# Side-chain choices in a nanobody against phosphoribosyl-AMP cyclohydrolase

The target, phosphoribosyl-AMP cyclohydrolase from Actinomycetota: MALDPELTAQLKRNDDGLFAAVAQERSTGQVLMVAWMDDAALERTLATRRATYYSRSRQEYWVKGETSGHTQYVHDARLDCDGDTILLVVDQVGAACHTGNHSCFDTPSLSFEIDDGQTREEQAQARPGAAGAASS

The starting nanobody, numbered sequentially along its chain: EVQLVESGGGLVKPGGSLRLSCAASGFTVGDDSMAWFRQAPGKEREFVSKILNKGYISYADSVKGRFTISRDNAKNSLYLQMNSLRAEDTAVYYCARYDFTDRSVTKIWGQGTLVTVSS

In silico complex, binder last:
């Protein structure tokens, strides 16, 4: 099945003809992973409800879980407002990440210079001389 | 039976040009996504260019601006115009058809055609 012409017109592809795909677990709302698609990957995903991605490093298409059994069944797909990212709402079997983690974002948190729940001004007033350039 | 037959390879000097052809049978070229890959001696096969069934084209960074992929549906053929050839372009060039099944995406390959870029 060919992609809808209106969708094709809205898609914003990078120089390699690719756009991002974000997989979100339907049951939890958890973001599982980010990968790349081209039009053929998206077309197949929409036709089969099997999440299909394009690997930049291997220059190959791959169907999520084809080898491992850790499949992604796609219940819903949406284009973001800028047209450069597809959201896939999926049922994830097992681990989404090659590391064995359920989510590729099951990693240690990055450090912030500002305590949660504060602004730079609030924290600077509480700890004079501790203020620095924000990063994140 | 699906078959892909490449031709047009040969010996060319650096800076020269060649046009590779891939004659397809057993399917319609315009209905499928297709690609060119190449394999230099002792290296793994690497992506060169692809053209999707809807006509979107992409290139490997190393060939952008020098190579042009195209197809001719009337002749059921895929082409690769190679300009400004360099020694590093020396490889066996393969035509490929993406085979989308319910469970996988694989490639059907041709036999390859040798391109040698040498002084």
């Amino acid at each position: 099945m060919a992609l809808d012409p209106e969708l094709t017109a809205q898609l914003k592809r990078n120089d390699d003809g690719l756009f991002a795909a974000v997989a979100q677990e339907r049951s939890t709302g958890q973001v599982l992973m980010v990968a790349w698609m081209d039009d053929a990957a998206l077309e197949r995903t929409l036709a089969t409800r099997r999440a299909t991605y394009y690997s930049r490093s291997r220059q190959e298409y791959w169907v999520k879980g084809e080898t491992s059994g850790h499949t992604q069944y796609v219940h819903d797909a949406r284009l973001d407002c800028d047209g450069d990212t597809i959201l896939l709402v999926v049922d994830q079997v097992g681990a989404a990440c090659h590391t064995g983690n359920h989510s590729c974002f099951d990693t240690p948190s990055l450090s912030f210079e500002i305590d949660d729940g504060q602004t730079r001004e609030e924290q600077a007033q509480a700890r004079p001389g501790a203020a620095g350039a924000a990063s994140s | 039976e699906v078959q892909l037959v490449e031709s047009g390879g040969g010996l060319v000097k650096p800076g020269g040009s060649l046009r590779l052809s891939c004659a397809a049978s057993g399917f319609t070229v315009g209905d499928d996504s297709m690609a060119w890959f190449r394999q230099a001696p002792g290296k793994e096969r690497e992506f060169v260019s692809k053209i999707l069934n809807k006509g979107y084209i992409s290139y490997a960074d190393s060939v952008k601006g020098r190579f042009t992929i195209s197809r001719d549906n009337a002749k059921n053929s895929l082409y690769l115009q190679m300009n400004s050839l360099r020694a590093e372009d020396t490889a066996v060039y393969y035509c490929a058809r993406y085979d989308f099944t319910d469970r996988s995406v694989t490639k059907i390959w041709g036999q390859g055609t040798l391109v040698t870029v040498s002084s």

All structures and outcomes described here were computed, and none was measured.

## 1. Positions 54, 98 and 102

The starting nanobody, the first template, received phenylalanine in place of Lys54, leucine in place of Tyr98 and glutamate in place of Asp102. This variant was expected to bind less tightly. Neither it nor the template could be placed reliably on the target, and the loss could not be assigned to any one mutation.

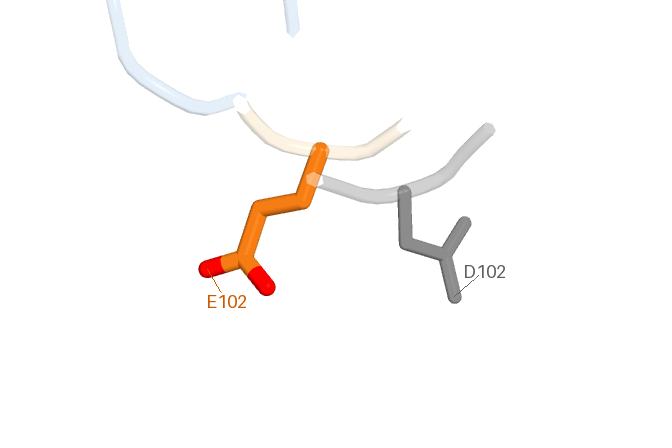
Glutamate (orange) in place of Asp102 (gray), with the old binder laid onto the new pose; target residues, blue in other close-ups, are too distant to appear. Each close-up shows one of several predicted models, with close polar atoms joined by dashes; the text goes by what most predictions agree on, which may be fewer bonds.

## 2. Position 100

Were glycine adopted in place of Phe100 in CDR3, the predicted hold on the target would be weaker. Glycine removes an aromatic surface and loosens the backbone. Either might have mattered, but there was no dependable pose to tell them apart.

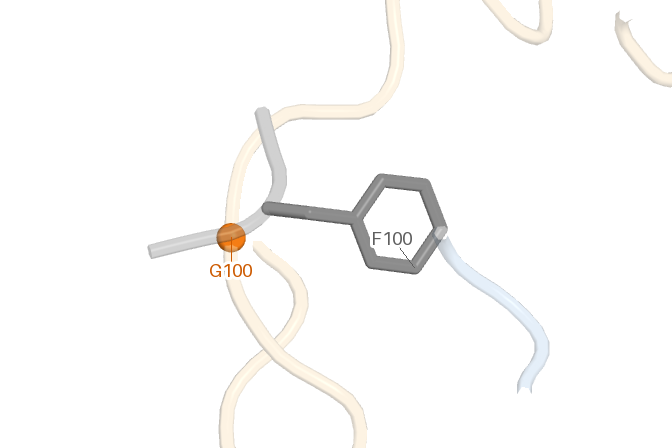
Glycine in place of Phe100, with the old binder laid onto the new pose and no target residue near enough to draw.

## 3. Position 56

For threonine in place of Tyr56 in CDR2, the prediction was that binding went down. Threonine keeps a hydroxyl but lacks the reach and flat face of the ring. That may have cost packing, although the contacts remained uncertain.

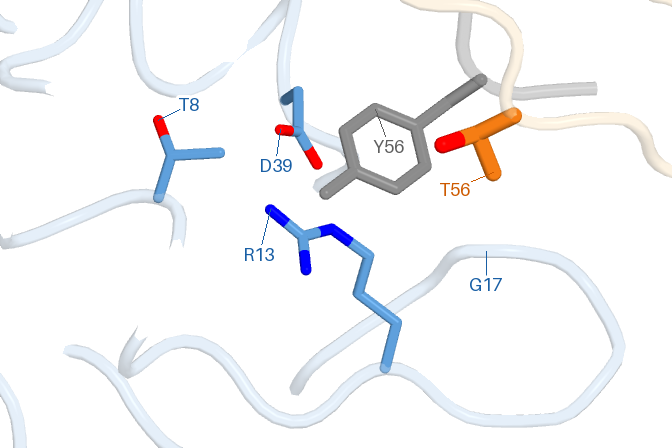
Threonine in place of Tyr56, with target Thr8, Arg13, Gly17 and Asp39.

## 4. Position 105

Isoleucine in place of Val105 in CDR3, set against the template, was computed to bind worse. The mutation added just one methylene group, and no trustworthy model of the complex showed why that was unfavorable.

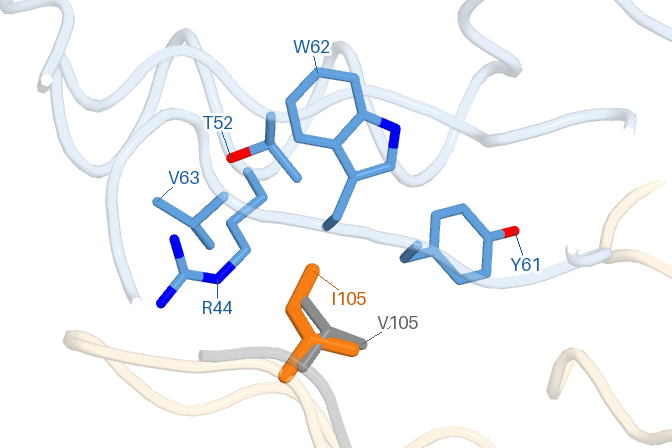
Isoleucine in place of Val105, with target Arg44, Thr52, Tyr61, Trp62 and Val63.

## 5. Position 50

With valine in place of Lys50 in CDR2, the predicted affinity declined. A long, charged side chain had become short and nonpolar, hinting that polarity was useful here, though the binding geometry was unresolved.

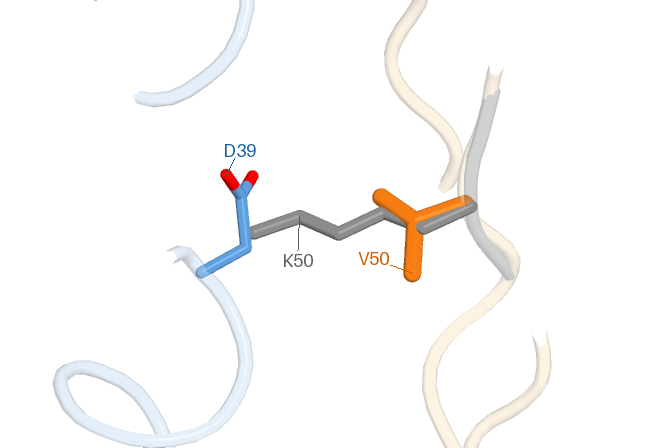
Valine in place of Lys50, with target Asp39 and the old binder laid onto the new pose.

## 6. Position 50 again

With isoleucine in place of Lys50, the nanobody ranked below the template in predicted binding. The pose was again uncertain, but the two branched hydrocarbons shared a plausible shortcoming: neither could form a side-chain hydrogen bond or salt bridge.

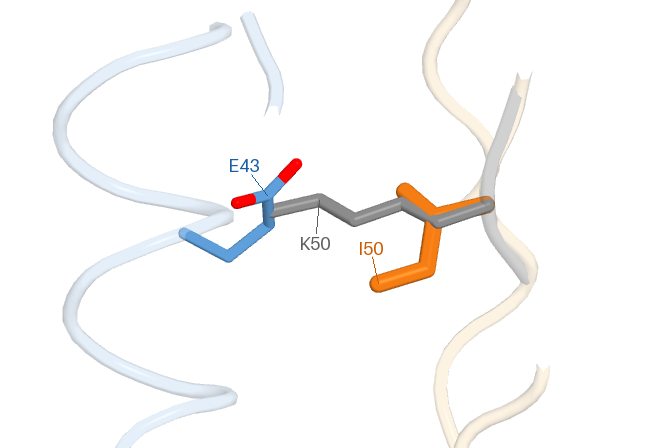
Isoleucine in place of Lys50, with target Glu43 and the old binder laid onto the new pose.

## 7. Positions 52, 53 and 105

The variant with methionine in place of Leu52, lysine in place of Asn53 and isoleucine in place of Val105 was expected to bind about as well as the template, which was kept. Because the isoleucine alone had been unfavorable, the CDR2 pair may have offset it. No reliable contacts were available to test that reading.

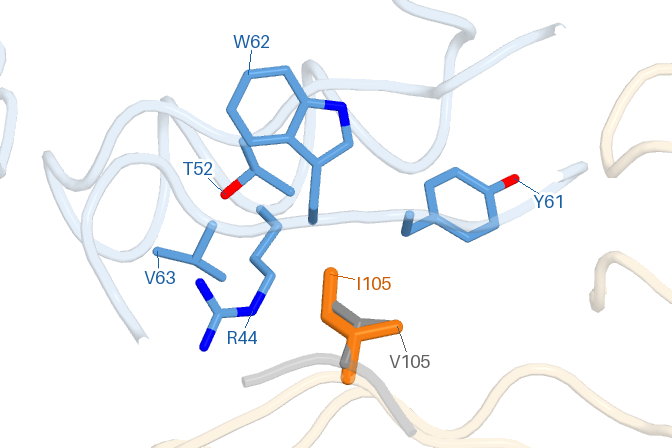
Isoleucine in place of Val105 in the triple variant, with target Arg44, Thr52, Tyr61, Trp62 and Val63.

## 8. Positions 54, 98 and 103

This step put tyrosine in place of Lys54, glutamate in place of Tyr98 and aspartate in place of Arg103. Were all three adopted, the modelled grip on the target would weaken. They made the binder considerably more negative, perhaps a poor match for a target rich in carboxylates, but no credible pose singled out a cause.

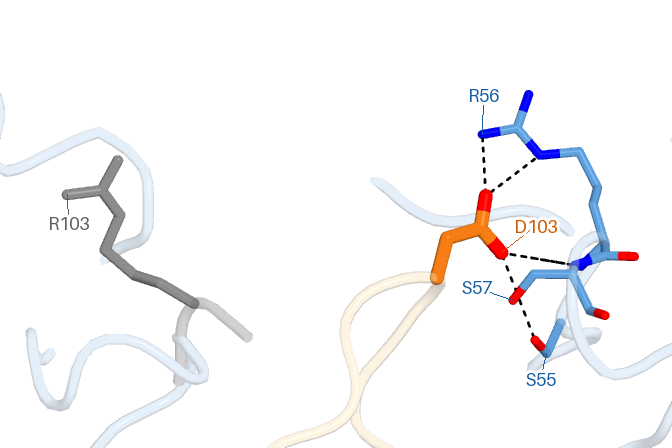
Aspartate in place of Arg103, with target Ser55, Arg56 and Ser57 and the old binder laid onto the new pose.

## 9. Position 98

The forecast for leucine in place of Tyr98 was reduced binding. This isolated one mutation from step 1. The ring or its hydroxyl seemed to matter, although the complex was too uncertain to show how.

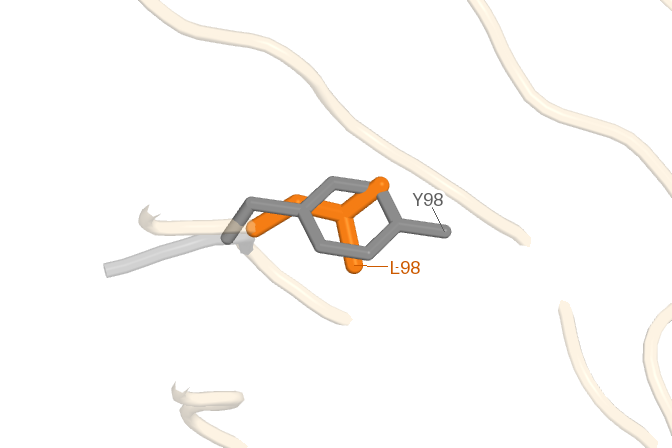
Leucine in place of Tyr98, with the old binder laid onto the new pose and no target residue within drawing range.

## 10. Position 58

Alanine in place of Ser58 in CDR2 came out worse than the template in computed binding. Only a hydroxyl was removed, suggesting a lost hydrogen bond, though no settled pose confirmed it. The starting nanobody was still the template.

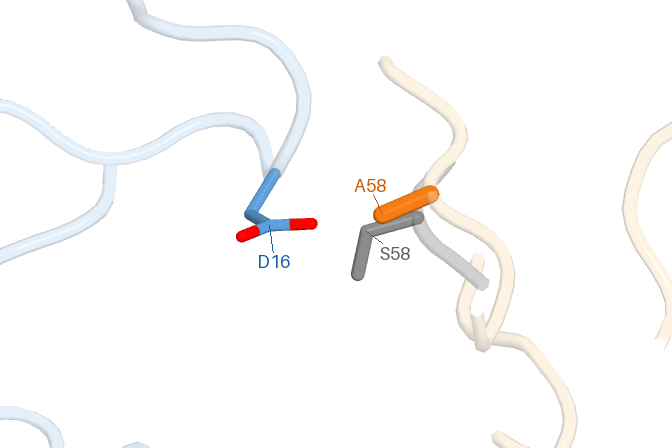
Alanine in place of Ser58, with target Asp16.

## 11. Position 54

With tyrosine in place of Lys54, this time alone, the predicted affinity improved, and the variant became the template. The complex now had a well-defined pose. The new CDR2 tyrosine lay against target Ala2, Leu3 and Asp39 and hydrogen-bonded to the backbone of Leu3.

A ring tipped with a hydroxyl plausibly suited this partly nonpolar, partly polar patch. The decline in step 8 therefore probably arose from the accompanying acidic mutations.

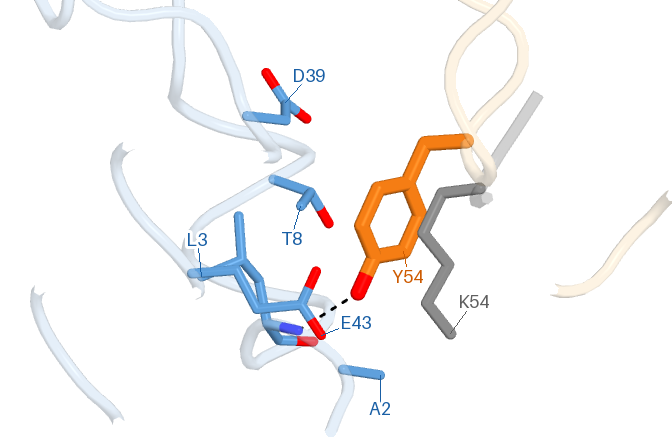
Tyrosine in place of Lys54, with target Ala2, Leu3, Thr8, Asp39 and Glu43.

## 12. Positions 50, 52 and 53

With asparagine in place of Lys50, arginine in place of Leu52 and arginine in place of Asn53, the nanobody ranked far above the template in predicted binding. All three mutations were carried forward.

Binder Lys50 had formed a salt bridge with target Asp38 and rested on target Tyr54; Asn50 instead hydrogen-bonded to that tyrosine. Binder Leu52 had merely leaned on Asp38, whereas Arg52 took over the salt bridge, hydrogen-bonded to the backbone of target Asp16 and packed against target Tyr54. Binder Asn53 had only grazed target Glu43, but Arg53 formed a salt bridge with it.

Elsewhere, binder Ser33 gained a hydrogen bond to target Tyr61, binder Tyr98 gained one to the backbone of target Gln59, and binder Tyr56 met target Asp15. In exchange, binder Tyr54 lost its contacts with target Leu3, and binder Lys64 its salt bridge with target Asp16. Long, positive side chains appeared to suit this acidic surface, but the gain belonged to the three mutations together.

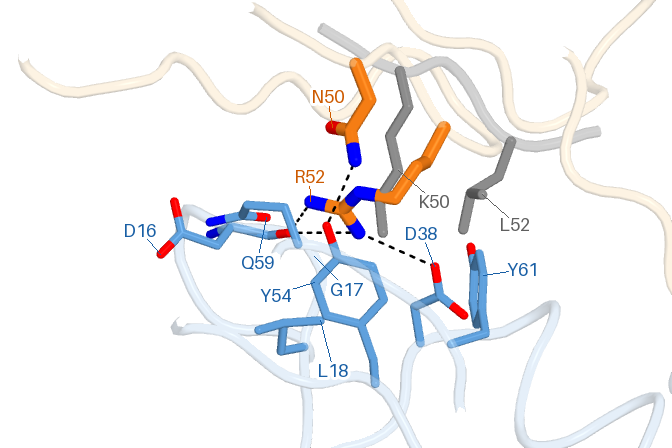
Arginine in place of Leu52 and asparagine in place of Lys50, with target residues including Asp16, Asp38, Tyr54 and Tyr61.

## 13. Position 57

The variant with threonine in place of Ile57 was expected to bind more tightly, and it became the template. Neither side chain touched the target consistently, so direct contact did not explain the result. Binder Tyr54, however, gained packing against target Arg13 and a hydrogen bond to target Asp39, suggesting that CDR2 had settled differently.

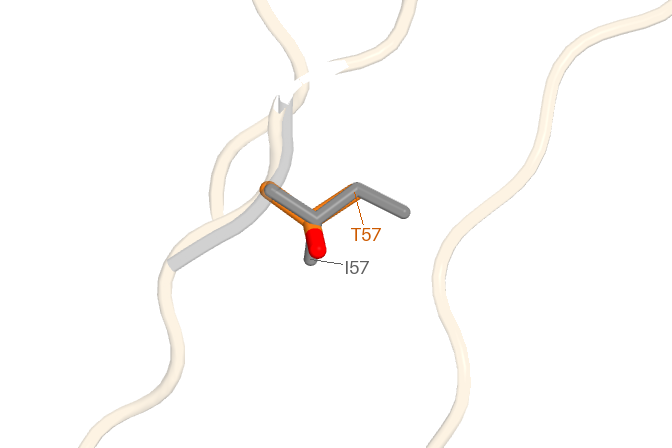
Threonine in place of Ile57, with no target residue close enough to draw.

## 14. Position 105 again

Were tyrosine adopted in place of Val105, the predicted hold would be weaker, so the template stayed. Valine had nestled against target Tyr61, while tyrosine only brushed that residue and target Val63. Binder Arg103 lost its backbone hydrogen bond to target Arg44, binder Ser104 its contact with target Glu66, and binder Tyr54 its packing against target Arg13. Together with step 4, this suggested little tolerance for anything larger than valine.

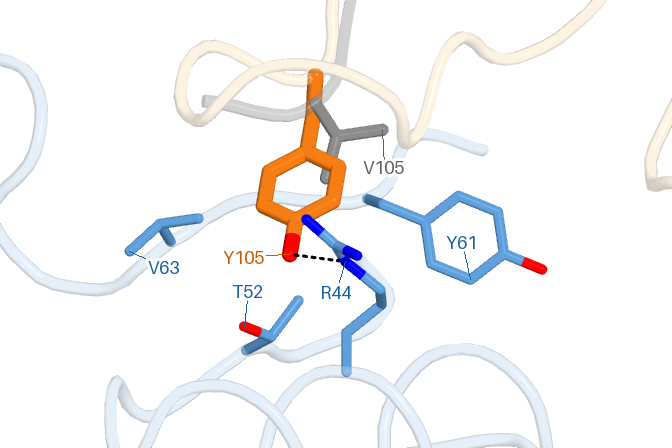
Tyrosine in place of Val105, with target Arg44, Thr52, Tyr61 and Val63.

## 15. Position 52

For tyrosine in place of Arg52, the prediction was that binding fell sharply, and the mutation was not kept. Arginine had engaged target Asp16, Asp38 and Tyr54 at once; without it, the binder could no longer be placed with confidence. A neutral ring presumably could not replace its combination of charge, reach and hydrogen bonding.

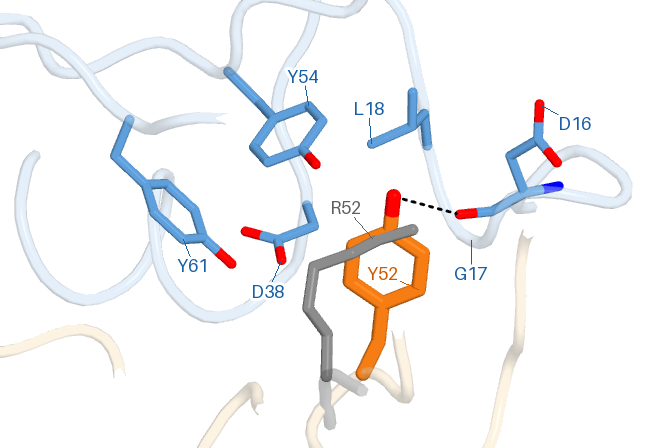
Tyrosine in place of Arg52, with target Asp16, Gly17, Leu18, Asp38, Tyr54 and Tyr61.

## What the predictions favored

The best design was that of step 13, which carried Asn50, Arg52, Arg53, Tyr54 and Thr57 and was predicted to bind far better than the start.

Its sequence: EVQLVESGGGLVKPGGSLRLSCAASGFTVGDDSMAWFRQAPGKEREFVSNIRRYGYTSYADSVKGRFTISRDNAKNSLYLQMNSLRAEDTAVYYCARYDFTDRSVTKIWGQGTLVTVSS

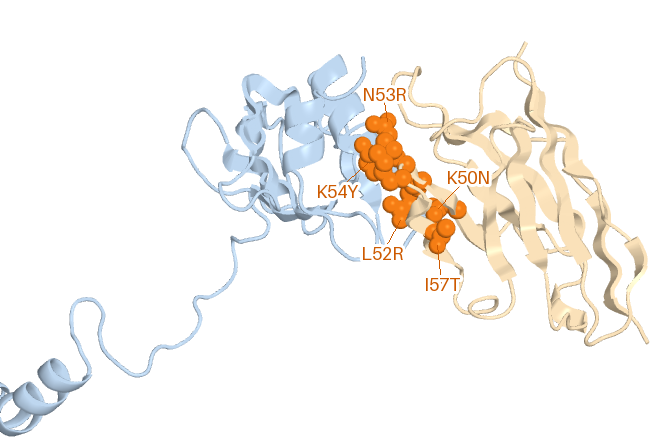
The final complex, with the target pale blue, the binder pale orange and side chains that differ from the start as orange spheres.

In the binder's CDR2, the predictions favored arginine at 52, facing target Asp38, and tyrosine at 54, facing target Arg13 and Asp39. Asparagine at 50 and arginine at 53 were supported only as part of a group, and threonine at 57 seemed to help indirectly. Tyrosine at 56 and serine at 58 were worth keeping: in the final model, the first covered target Arg13 and Asp15 to Gly17, and the second hydrogen-bonded to target Gln59.

In CDR3, they favored aromatic rings at 98 and 100 and a compact valine at 105, all gathered on target Tyr61. The loop's backbone hydrogen-bonded to target Arg44, while binder Arg103 and Lys107 paired with target Glu66 and Glu60, respectively, although neither pairing was tested alone.

The predictions disfavored branched hydrocarbons at 50, tyrosine at 52, alanine at 58, extra bulk at 105, loss of the rings at 56, 98 or 100, and probably acidic residues introduced together at 98 and 103.